The target is a UbiC transcription regulator-associated domain-containing protein from Rhodovulum sulfidophilum, or possibly one domain of it. The site spans an exposed strand, its neighbouring strands, a helix and nearby loops.

Target sequence: MLREIAPPPGPVAARLHLSGGETMLHVQSLHLADGAPHMFEDRWIVVDTVPAITGADLTRLSPNEWLVRESPYTHGTMEFQAVAAGAAAGPLACAPTDPVLSILRITWMHEAAITHVQEYFTPAFRMGLEL

Starting binder, a 66-residue minibinder: DDTVIWTASAQADPDDETVRAVAKAILAYFRRTDAGDGFRFVIKEVEIDVDDNGKVTVIIYAERVR

Predicted structure:
């Protein structure tokens, strides 16, 4: 798991309506199913909105579980797309050119952005009629 | 207030079968405990829209479960 404090990348700042100098917590997590890679998440959390996150033990609770308990939201967006695995290929144990489902989730407490997370699922993952 | 609004989108081929499958997949993702937040909500209303290019938008109105 990567964990660092940094200002947001331009695309993240733009999506969250931020200026780009903000302090954010950057967390990368690999989620396993039966011991194999299932989903890789690349998450940015706005520290000014969620100051308690800097002291959180994110090895005990997943970042999403912690945020849902400690920073409830009023709305969120989800964008579903097929993308090349790219940098997620290493953690997912697949090729960078493999097409994968990626989901961008953003949550807000009224006008205050909480988090921006890009999720990448393994190429074998299936959603839709199988569910 | 415990009401939360989720807006989800995906691109689909603009035929009815594909659009319907995409909308179902979005709702299935929302309900999954390992990928979405839907297990914490009771869904009250779902609105589905499709534009001329096949962009599917699903609006989920939900209330938090305590």
């Amino acid at each position: 798991m990567l964990r660092e404090i940094a200002p947001p990348p331009g695309p993240v700042a733009a999506r969250l309506h931020l200026s780009g100098g903000e302090t954010m917590l950057h967390v990368q997590s690999l989620h396993l199913a039966d011991g194999a890679p299932h989903m890789f998440e690349d998450r940015w959390i706005v520290v000014d909105t969620v100051p308690a996150i800097t002291g959180a033990d994110l090895t005990r609770l997943s970042p999403n579980e912690w945020l849902v308990r400690e920073s409830p939201y009023t709305h969120g967006t989800m964008e579903f797309q097929a993308v090349a695995a790219g940098a997620a290929a290493g953690p997912l144990a697949c090729a960078p050119t493999d097409p994968v489902l990626s989901i961008l989730r953003i949550t807000w407490m009224h006008e205050a952005a909480i988090t921006h997370v890009q999720e990448y699922f393994t190429p074998a993952f299936r959603m839709g009629l199988e569910l | 207030d415990d009401t939360v609004i989720w807006t989800a989108s995906a691109q689909a081929d603009p035929d009815d079968e594909t659009v319907r499958a995409v909308a179902k997949a979005i709702l299935a993702y929302f309900r999954r405990t390992d990928a979405g937040d839907g297990f914490r909500f009771v869904i009250k209303e779902v609105e589905i829209d499709v534009d001329d290019n096949g962009k599917v938008t699903v609006i989920i109105y939900a209330e938090r479960v305590r």

The binder's first strand pairs with the target's strand from Thr74 to Phe80, and its helix lies over the adjoining sheet. Every structure and binding outcome here comes from prediction, and none has been measured. Edits always refer to the binder, and each is compared with the working design, the best so far.

## Positions 26, 35 and 64

What, is the predicted effect of p.Ile26Trp, p.Ala35Tyr and p.Arg64Phe on binding? Negative, and strongly so.

No reliable complex emerges. Previously, helix residue Ile26 rested on target Phe80, Arg64 hydrogen-bonded to the backbone of target Tyr73, and loop residue Ala35 had no steady contact. Tryptophan may crowd the interface and phenylalanine cannot make that bond, but their effects are not separable. The starting binder stays.

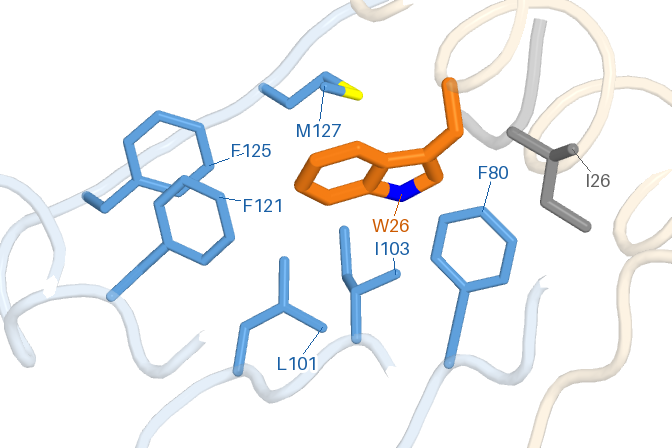
The p.Ile26Trp edit near target Phe80, Ile103 and Met127, with the old side chain gray, the new one orange and target residues blue. The close-ups each come from a single predicted structure, whose polar contacts are dashed; a bond that most other predictions lack is treated as absent in the text.

## Position 6

Suppose p.Trp6Asn were present. Would the binder be expected to bind more poorly? Yes, far more poorly.

In the first strand, Trp6 covers target Tyr73, Gly76, Thr77, Met78 and Thr107. With asparagine, the binder cannot be placed with confidence. A small polar group probably cannot replace a broad ring on this surface, and the edit is dropped.

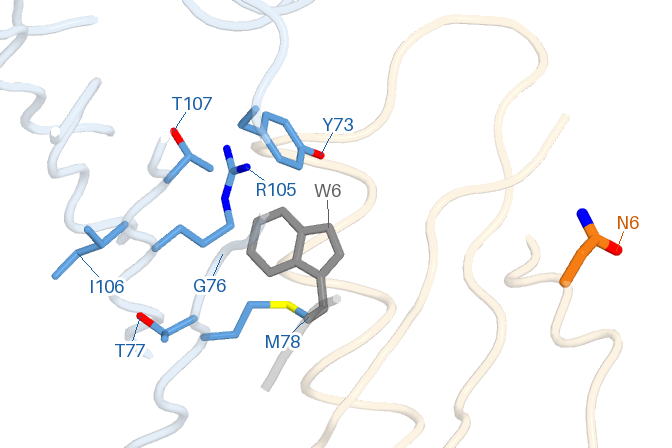
The p.Trp6Asn variant laid onto the earlier pose, near target Tyr73, Gly76 and Met78.

## Positions 28, 37 and 60

Is the variant with p.Ala28Leu, p.Asp37Phe and p.Ile60Asn predicted to bind less or more avidly than the working design? Less avidly.

None of the original residues touches the target steadily. Leu28 now reaches target Leu129 and Phe37 reaches target Met78, while the binder's Tyr29 no longer lies against target Arg105. Asn60 makes no contact, though a polar residue in that strand might unsettle the binder's fold. All three are discarded.

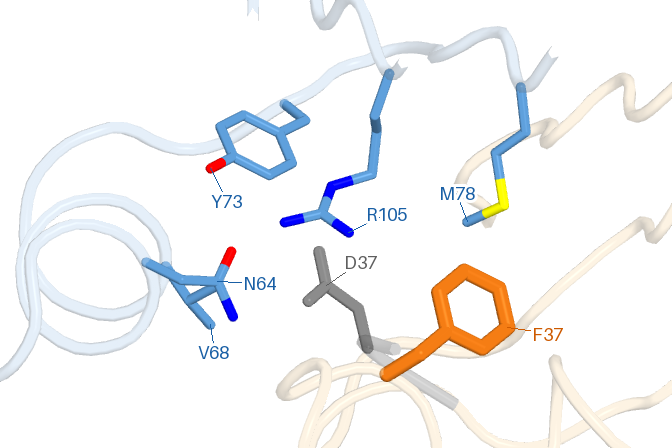
The p.Asp37Phe edit near target Val68, Tyr73 and Met78.

## Position 25

Relative to the working design, would p.Ala25Val be expected to raise or lower binding? Neither; it would likely leave binding about the same.

Both side chains sit on the helix and touch target Met127. The extra bulk finds no new partner, so alanine stays.

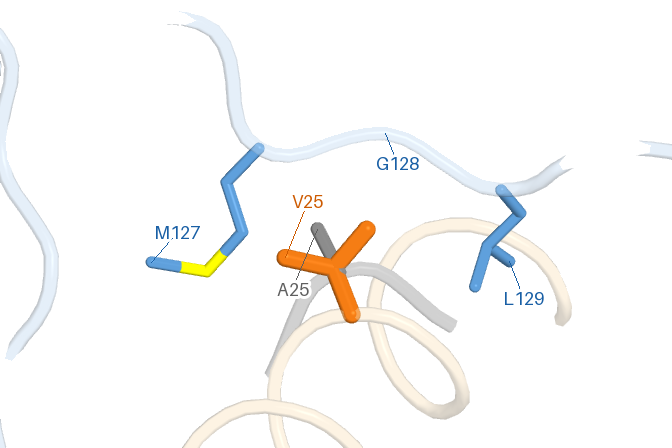
The p.Ala25Val edit beside target Met127, Gly128 and Leu129.

## Position 29

Can I order p.Tyr29Met without worrying about losing binding? No, predicted binding drops.

From the helix, Tyr29 nestles among target Met78, Phe80, Ile103 and Met127, and hydrogen-bonds to target Arg105 and Glu119. Methionine keeps only Phe80. This partly greasy, partly charged pocket seems to suit a ring tipped with a hydroxyl, so tyrosine stays.

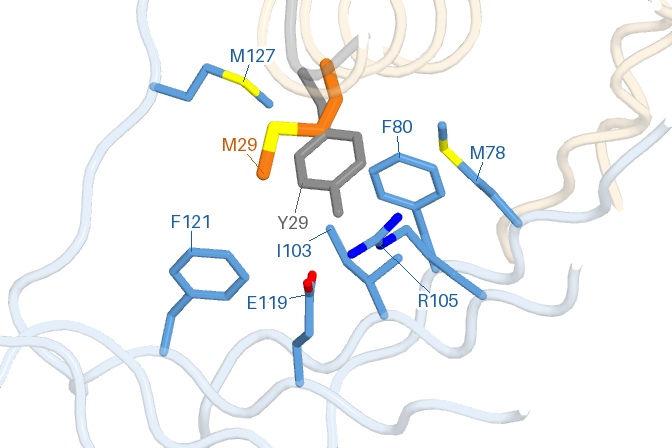
The p.Tyr29Met edit among target Met78, Phe80, Arg105 and Glu119.

## Positions 5, 8 and 29

What is the computed effect on binding of p.Ile5Leu, p.Ala8Gly and p.Tyr29Arg together? Sharply negative.

Leu5 preserves the backbone bonds to target Thr74 and Gly76, but Gly8 only grazes target Met78, which alanine touched. Arg29 forms a salt bridge with target Glu119, yet brings its positive charge close to target Arg105. Repulsion there and a more flexible strand could both contribute. The set is rejected.

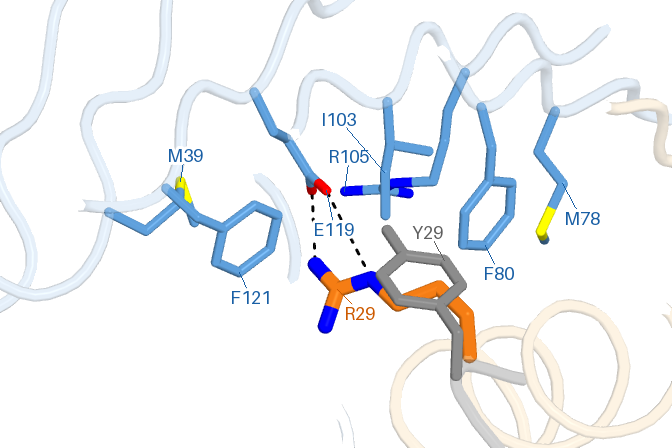
The p.Tyr29Arg edit near target Phe80, Arg105 and Glu119.

## Position 37

Suppose the binder carried p.Asp37Pro. Would it become a poorer binder in the prediction? No, a better one.

Asp37 has no steady partner, whereas proline leans on target Arg69, and the binder's Asp34 now meets target Val68. Proline may stiffen this loop in a shape that fits the target's helix. The gain comes even though Tyr29 loses its hold on target Arg105 and Ala8 slips from target Met78. This becomes the working design.

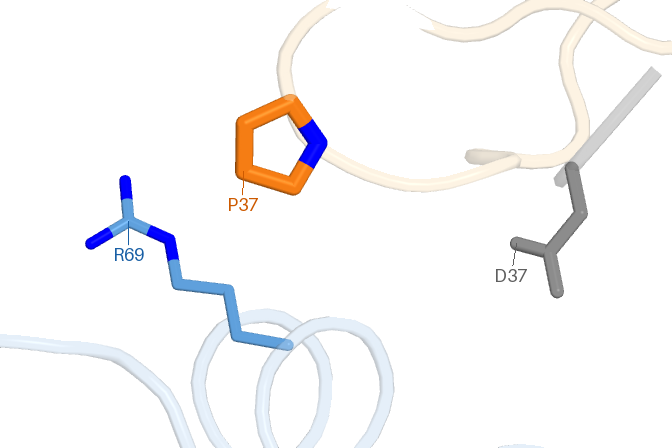
The p.Asp37Pro edit beside target Arg69, with the old binder laid onto the new pose.

## Position 26

Would you expect the p.Ile26Val variant to bind less or more avidly than the working design? Less avidly, by the prediction.

Valine still touches target Phe80, and the contacts just lost by the binder's Ala8 and Tyr29 return, so the contacts alone do not explain the decline. The shorter side chain may fill the space less snugly. Isoleucine stays.

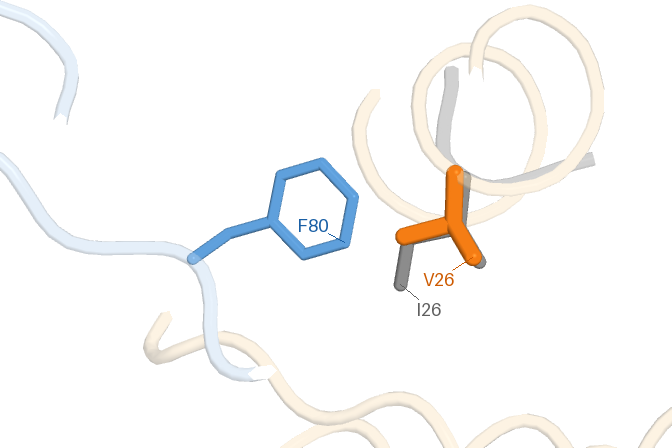
The p.Ile26Val edit next to target Phe80.

## Positions 4, 8 and 37

Would p.Val4Ser, p.Ala8Phe and p.Pro37Gln be expected to raise or lower binding? Lower it, most likely by a wide margin.

The model finds no dependable binding arrangement. Val4 had rested on target Tyr73, Ala8 had brushed target Met78 and Phe80, and Pro37 had met target Arg69. Lost nonpolar contact, crowding beside the paired strands and a looser loop are all plausible causes. None of the edits is kept.

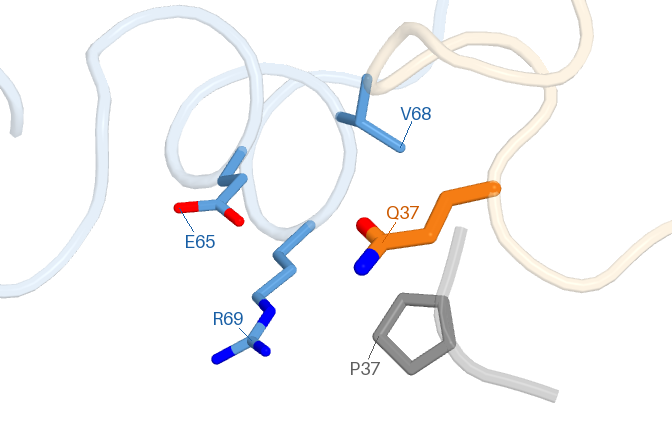
The p.Pro37Gln variant laid onto the earlier pose, near target Glu65, Val68 and Arg69.

## Positions 9, 25 and 34

Can I order p.Ser9Thr, p.Ala25Val and p.Asp34Phe without fear of losing binding? Yes, binding is predicted to improve.

Thr9 retains the backbone bonds to target Met78 and Phe80, and its branched side chain suits a strand. Val25 presses on target Met127 and Leu129, where alanine had come to graze only Met127. In the loop, Phe34 keeps aspartate's contact with target Val68 and adds Arg105, whose flat charged group can lie against a ring. Tyr29 regains its bond to that arginine, while Pro37 leaves target Arg69.

Valine alone made little difference earlier, which points tentatively toward the other edits. All three enter the working design.

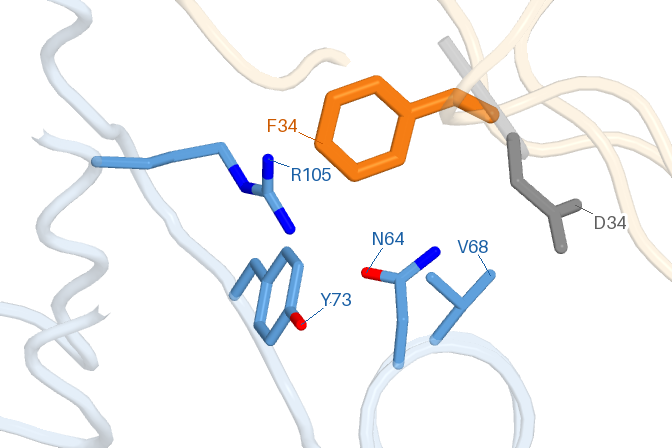
The p.Asp34Phe edit near target Val68, Tyr73 and Arg105.

## Positions 25, 26 and 29

How would you sum up the predicted effect of p.Val25Ile, p.Ile26Pro and p.Tyr29His on binding? Strongly negative.

Ile25 trades target Leu129 for Phe80, and Pro26 still touches Phe80. His29 keeps the hydrogen bond to target Arg105 but loses Glu119 and Met127. Histidine may be too short to span the pocket, and proline tends to break a helix, so the blame cannot be assigned. The working design is unchanged.

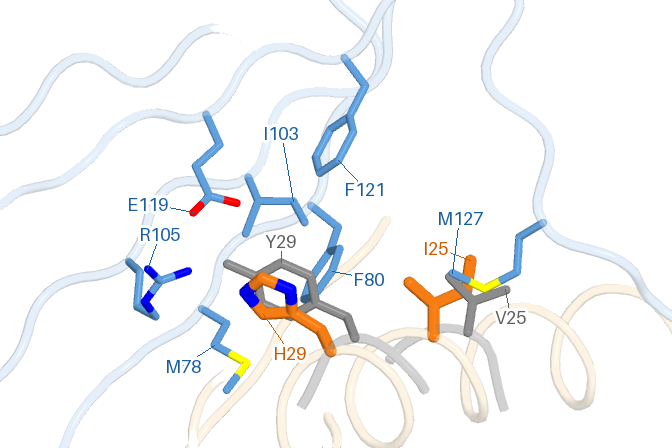
The p.Tyr29His and p.Val25Ile edits near target Phe80, Arg105, Glu119 and Met127.

## Positions 5, 33 and 39

Suppose p.Ile5Tyr, p.Thr33Gln and p.Phe39Glu were present. Would modelled binding be poorer? Yes, it would.

Tyr5 keeps the strand pairing and adds target His75, while Gln33, at the helix end, adds hydrogen bonds to target Asn64 and Arg105. However, loop residue Phe39 had covered target Val68 and Arg69, and glutamate scarcely reaches Val68. The binder's Val4 also leaves target Tyr73. The lost nonpolar cover may outweigh the new bonds, and the set is dropped.

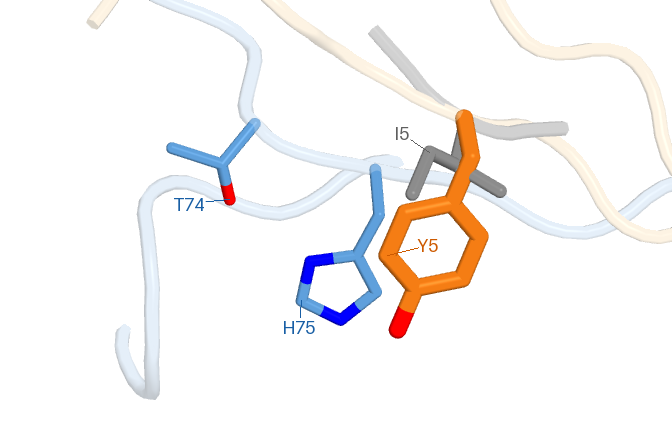
The p.Ile5Tyr edit beside target Thr74 and His75.

## Positions 6, 39 and 40

Is the variant with p.Trp6Phe, p.Phe39Val and p.Arg40Thr computed to bind less or more avidly? More avidly.

Phe6 keeps target Tyr73 and Gly76 but gives up Met78, Arg105 and Thr107. The binder's Phe34 moves from target Val68 onto Tyr73 and Thr107, perhaps using room that tryptophan vacates, and Thr33 settles against target Arg105. Val39 still covers target Val68 and Arg69, while position 40 has no steady contact before or after. The edits share the credit and join the working design.

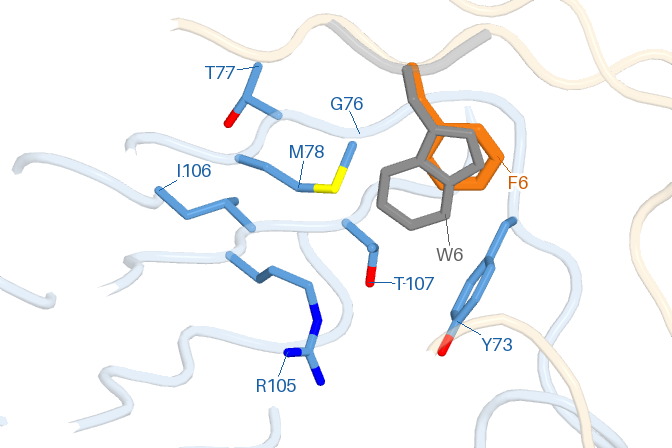
The p.Trp6Phe edit near target Tyr73, Gly76, Met78 and Thr107.

## Position 45

Relative to the working design, would p.Glu45Lys be expected to raise or lower binding? Neither, most likely.

Neither residue contacts the target from this spot on the second strand, which probably explains why reversing the charge matters so little. A new backbone hydrogen bond from the binder's Pro37 to target Arg69 brings no clear gain. Glutamate stays.

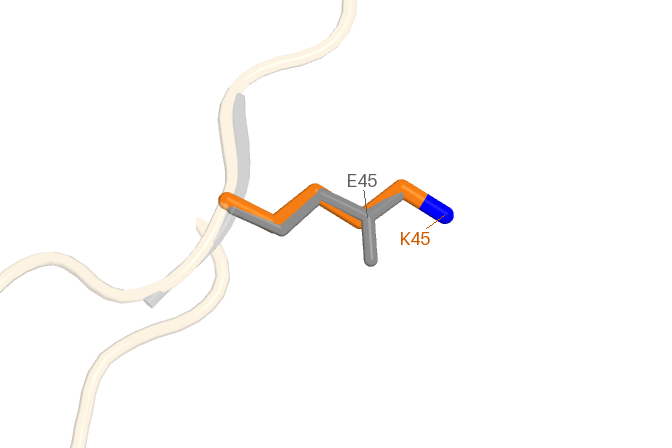
The p.Glu45Lys edit, with no target residue close enough to draw.

## Positions 8, 29 and 34

Could I order p.Ala8Met, p.Tyr29Val and p.Phe34Met without risking binding? No, predicted binding falls steeply.

The binder no longer docks convincingly. The edits remove the ring that bonded to target Arg105 and Glu119 and the ring that covered target Tyr73, Arg105 and Thr107, while adding bulk beside target Met78. Losing Tyr29 was costly on its own earlier, so it probably contributes. The set is discarded.

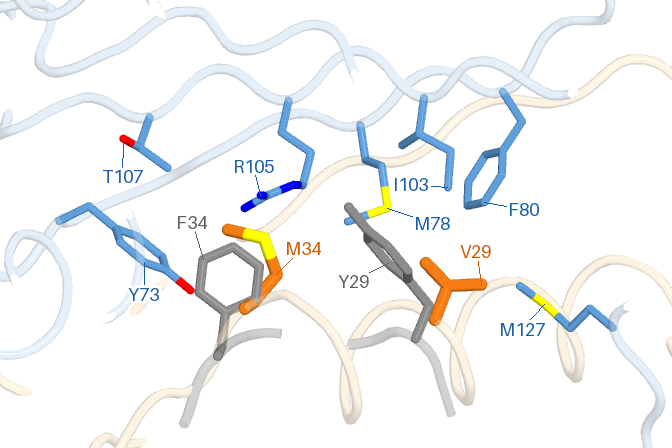
The p.Tyr29Val and p.Phe34Met edits near target Tyr73, Met78, Phe80 and Arg105.

## Positions 6, 24 and 66

What is the modelled effect of p.Phe6Tyr, p.Lys24Met and p.Arg66Lys on binding? Negative.

Tyr6 spreads along the target's strand and hydrogen-bonds to its Thr107, but leaves its Tyr73. The binder's Phe34 loses target Thr107, and its Phe41 loses target Tyr73. Met24 gives the helix a new contact with target Leu129, while Lys66 lacks arginine's bond to the backbone of target Arg69. The new contacts may come at the expense of better ones, and none of the edits is kept.

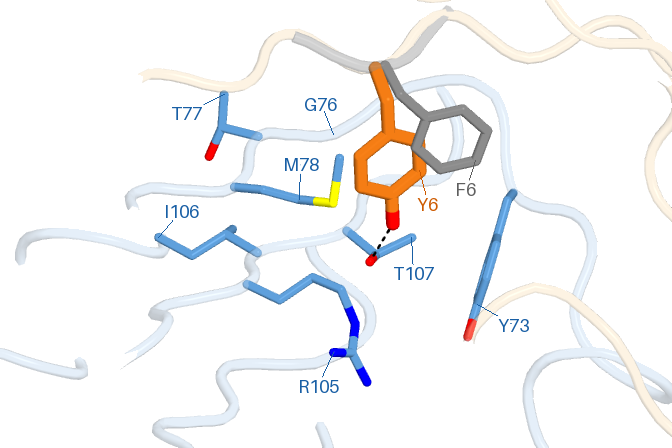
The p.Phe6Tyr edit near target Tyr73, Arg105 and Thr107.

## Positions 5, 6 and 66

Suppose the binder had p.Ile5Glu, p.Phe6Leu and p.Arg66Ala. Would it be predicted to bind more poorly? Yes, it would.

Glu5 maintains the backbone pairing, but Leu6 touches only target Gly76, losing Tyr73, and Ala66 cannot bond to target Arg69. Those losses echo the previous design, suggesting that one or both matter. The working design stands.

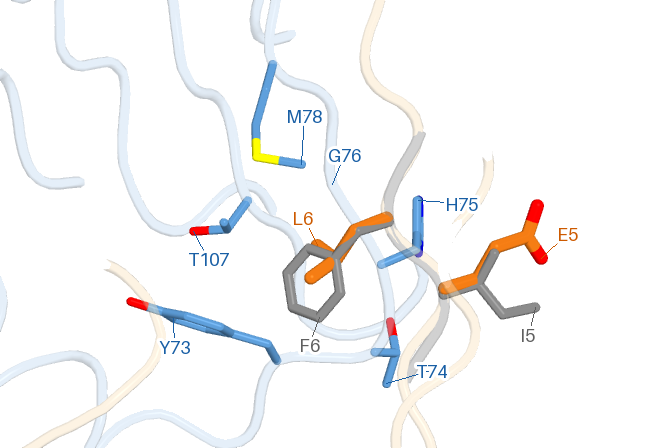
The p.Ile5Glu and p.Phe6Leu edits near target Tyr73, Thr74, His75 and Gly76.

## Position 25 again

May I ask whether the p.Val25Tyr variant is predicted to bind less or more avidly? About equally avidly.

Valine now touches target Met127 and Gly128. Tyrosine keeps Met127 and reaches target Phe80, Leu101 and Phe125, but the binder's Tyr29 loses Met127. The wider reach may be offset by that loss, and this position seems tolerant of size. Valine stays.

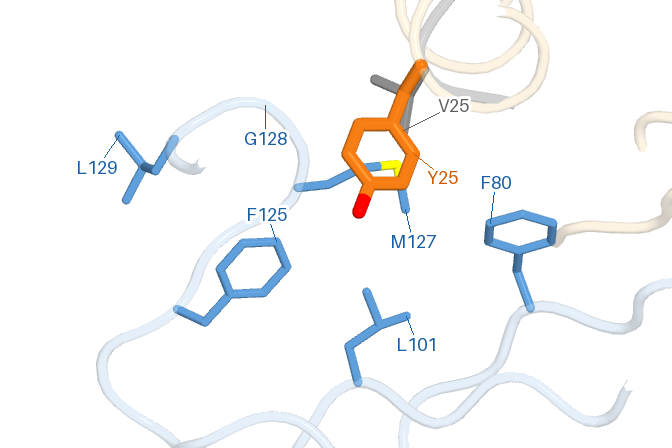
The p.Val25Tyr edit among target Phe80, Leu101, Phe125 and Met127.

## Position 22

Would p.Val22Met be expected to raise or lower binding? Neither; it would likely change little.

Neither side chain makes steady contact with the target from this point on the helix, so the interface has little to gain. The edit is not adopted.

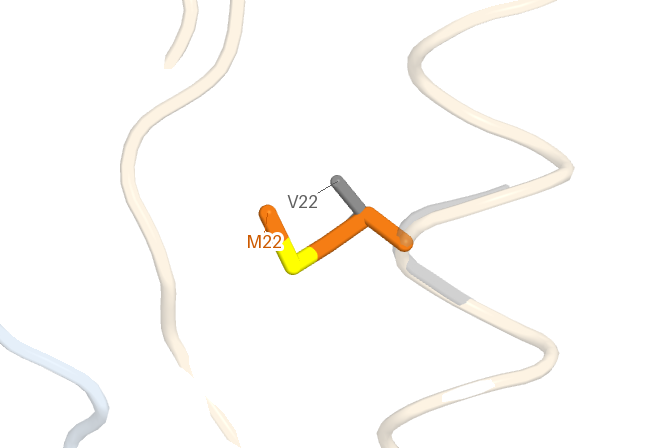
The p.Val22Met edit, with no target residue near enough to show.

## What the predictions favor

The best design carries p.Trp6Phe, p.Ser9Thr, p.Ala25Val, p.Asp34Phe, p.Asp37Pro, p.Phe39Val and p.Arg40Thr. It is predicted to bind far better than the starting binder, with a confidently modelled interface.

Final sequence: DDTVIFTATAQADPDDETVRAVAKVILAYFRRTFAGPGVTFVIKEVEIDVDDNGKVTVIIYAERVR

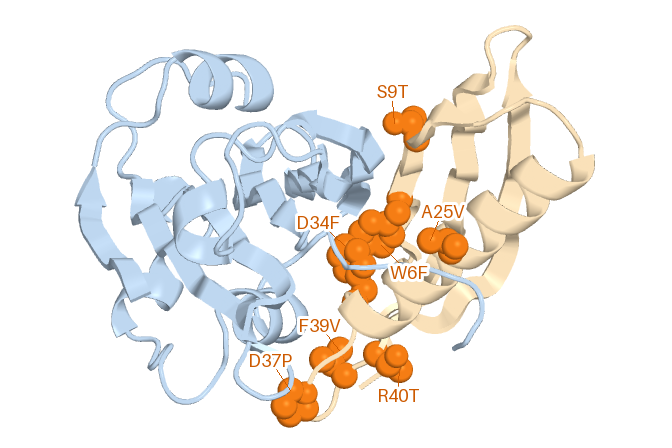
The final complex, with the target pale blue, the binder pale orange and side chains that differ from the start as orange spheres.

The predictions favor a binder strand that pairs through positions 5, 7 and 9 with target Thr74, Gly76, Met78 and Phe80. Along it, they favor valine at 4, alanine at 8, and an aromatic ring at 6 that lies on target Tyr73, with phenylalanine in the best combination.

On the helix, they favor Ile26 against target Phe80 and Tyr29 in the pocket, bonding to target Arg105 and Glu119. Every design that replaces either fares worse. Position 25 accepts several sizes.

In the following loop, the favored combination is Phe34 over target Tyr73, Arg105 and Thr107, proline at 37, and a nonpolar residue at 39 against target Val68 and Arg69. Arg64 and Arg66 bond to the target's backbone and seem worth keeping, though neither is changed alone.

The predictions argue against a small polar residue at 6, a shorter side chain at 26 and giving up the tyrosine at 29. Less certainly, since these come only in combinations, they discourage proline within the helix, glycine or bulk at 8, and a negative charge at 39. Added contacts alone are a poor guide, as several designs gain them without any rise in predicted binding.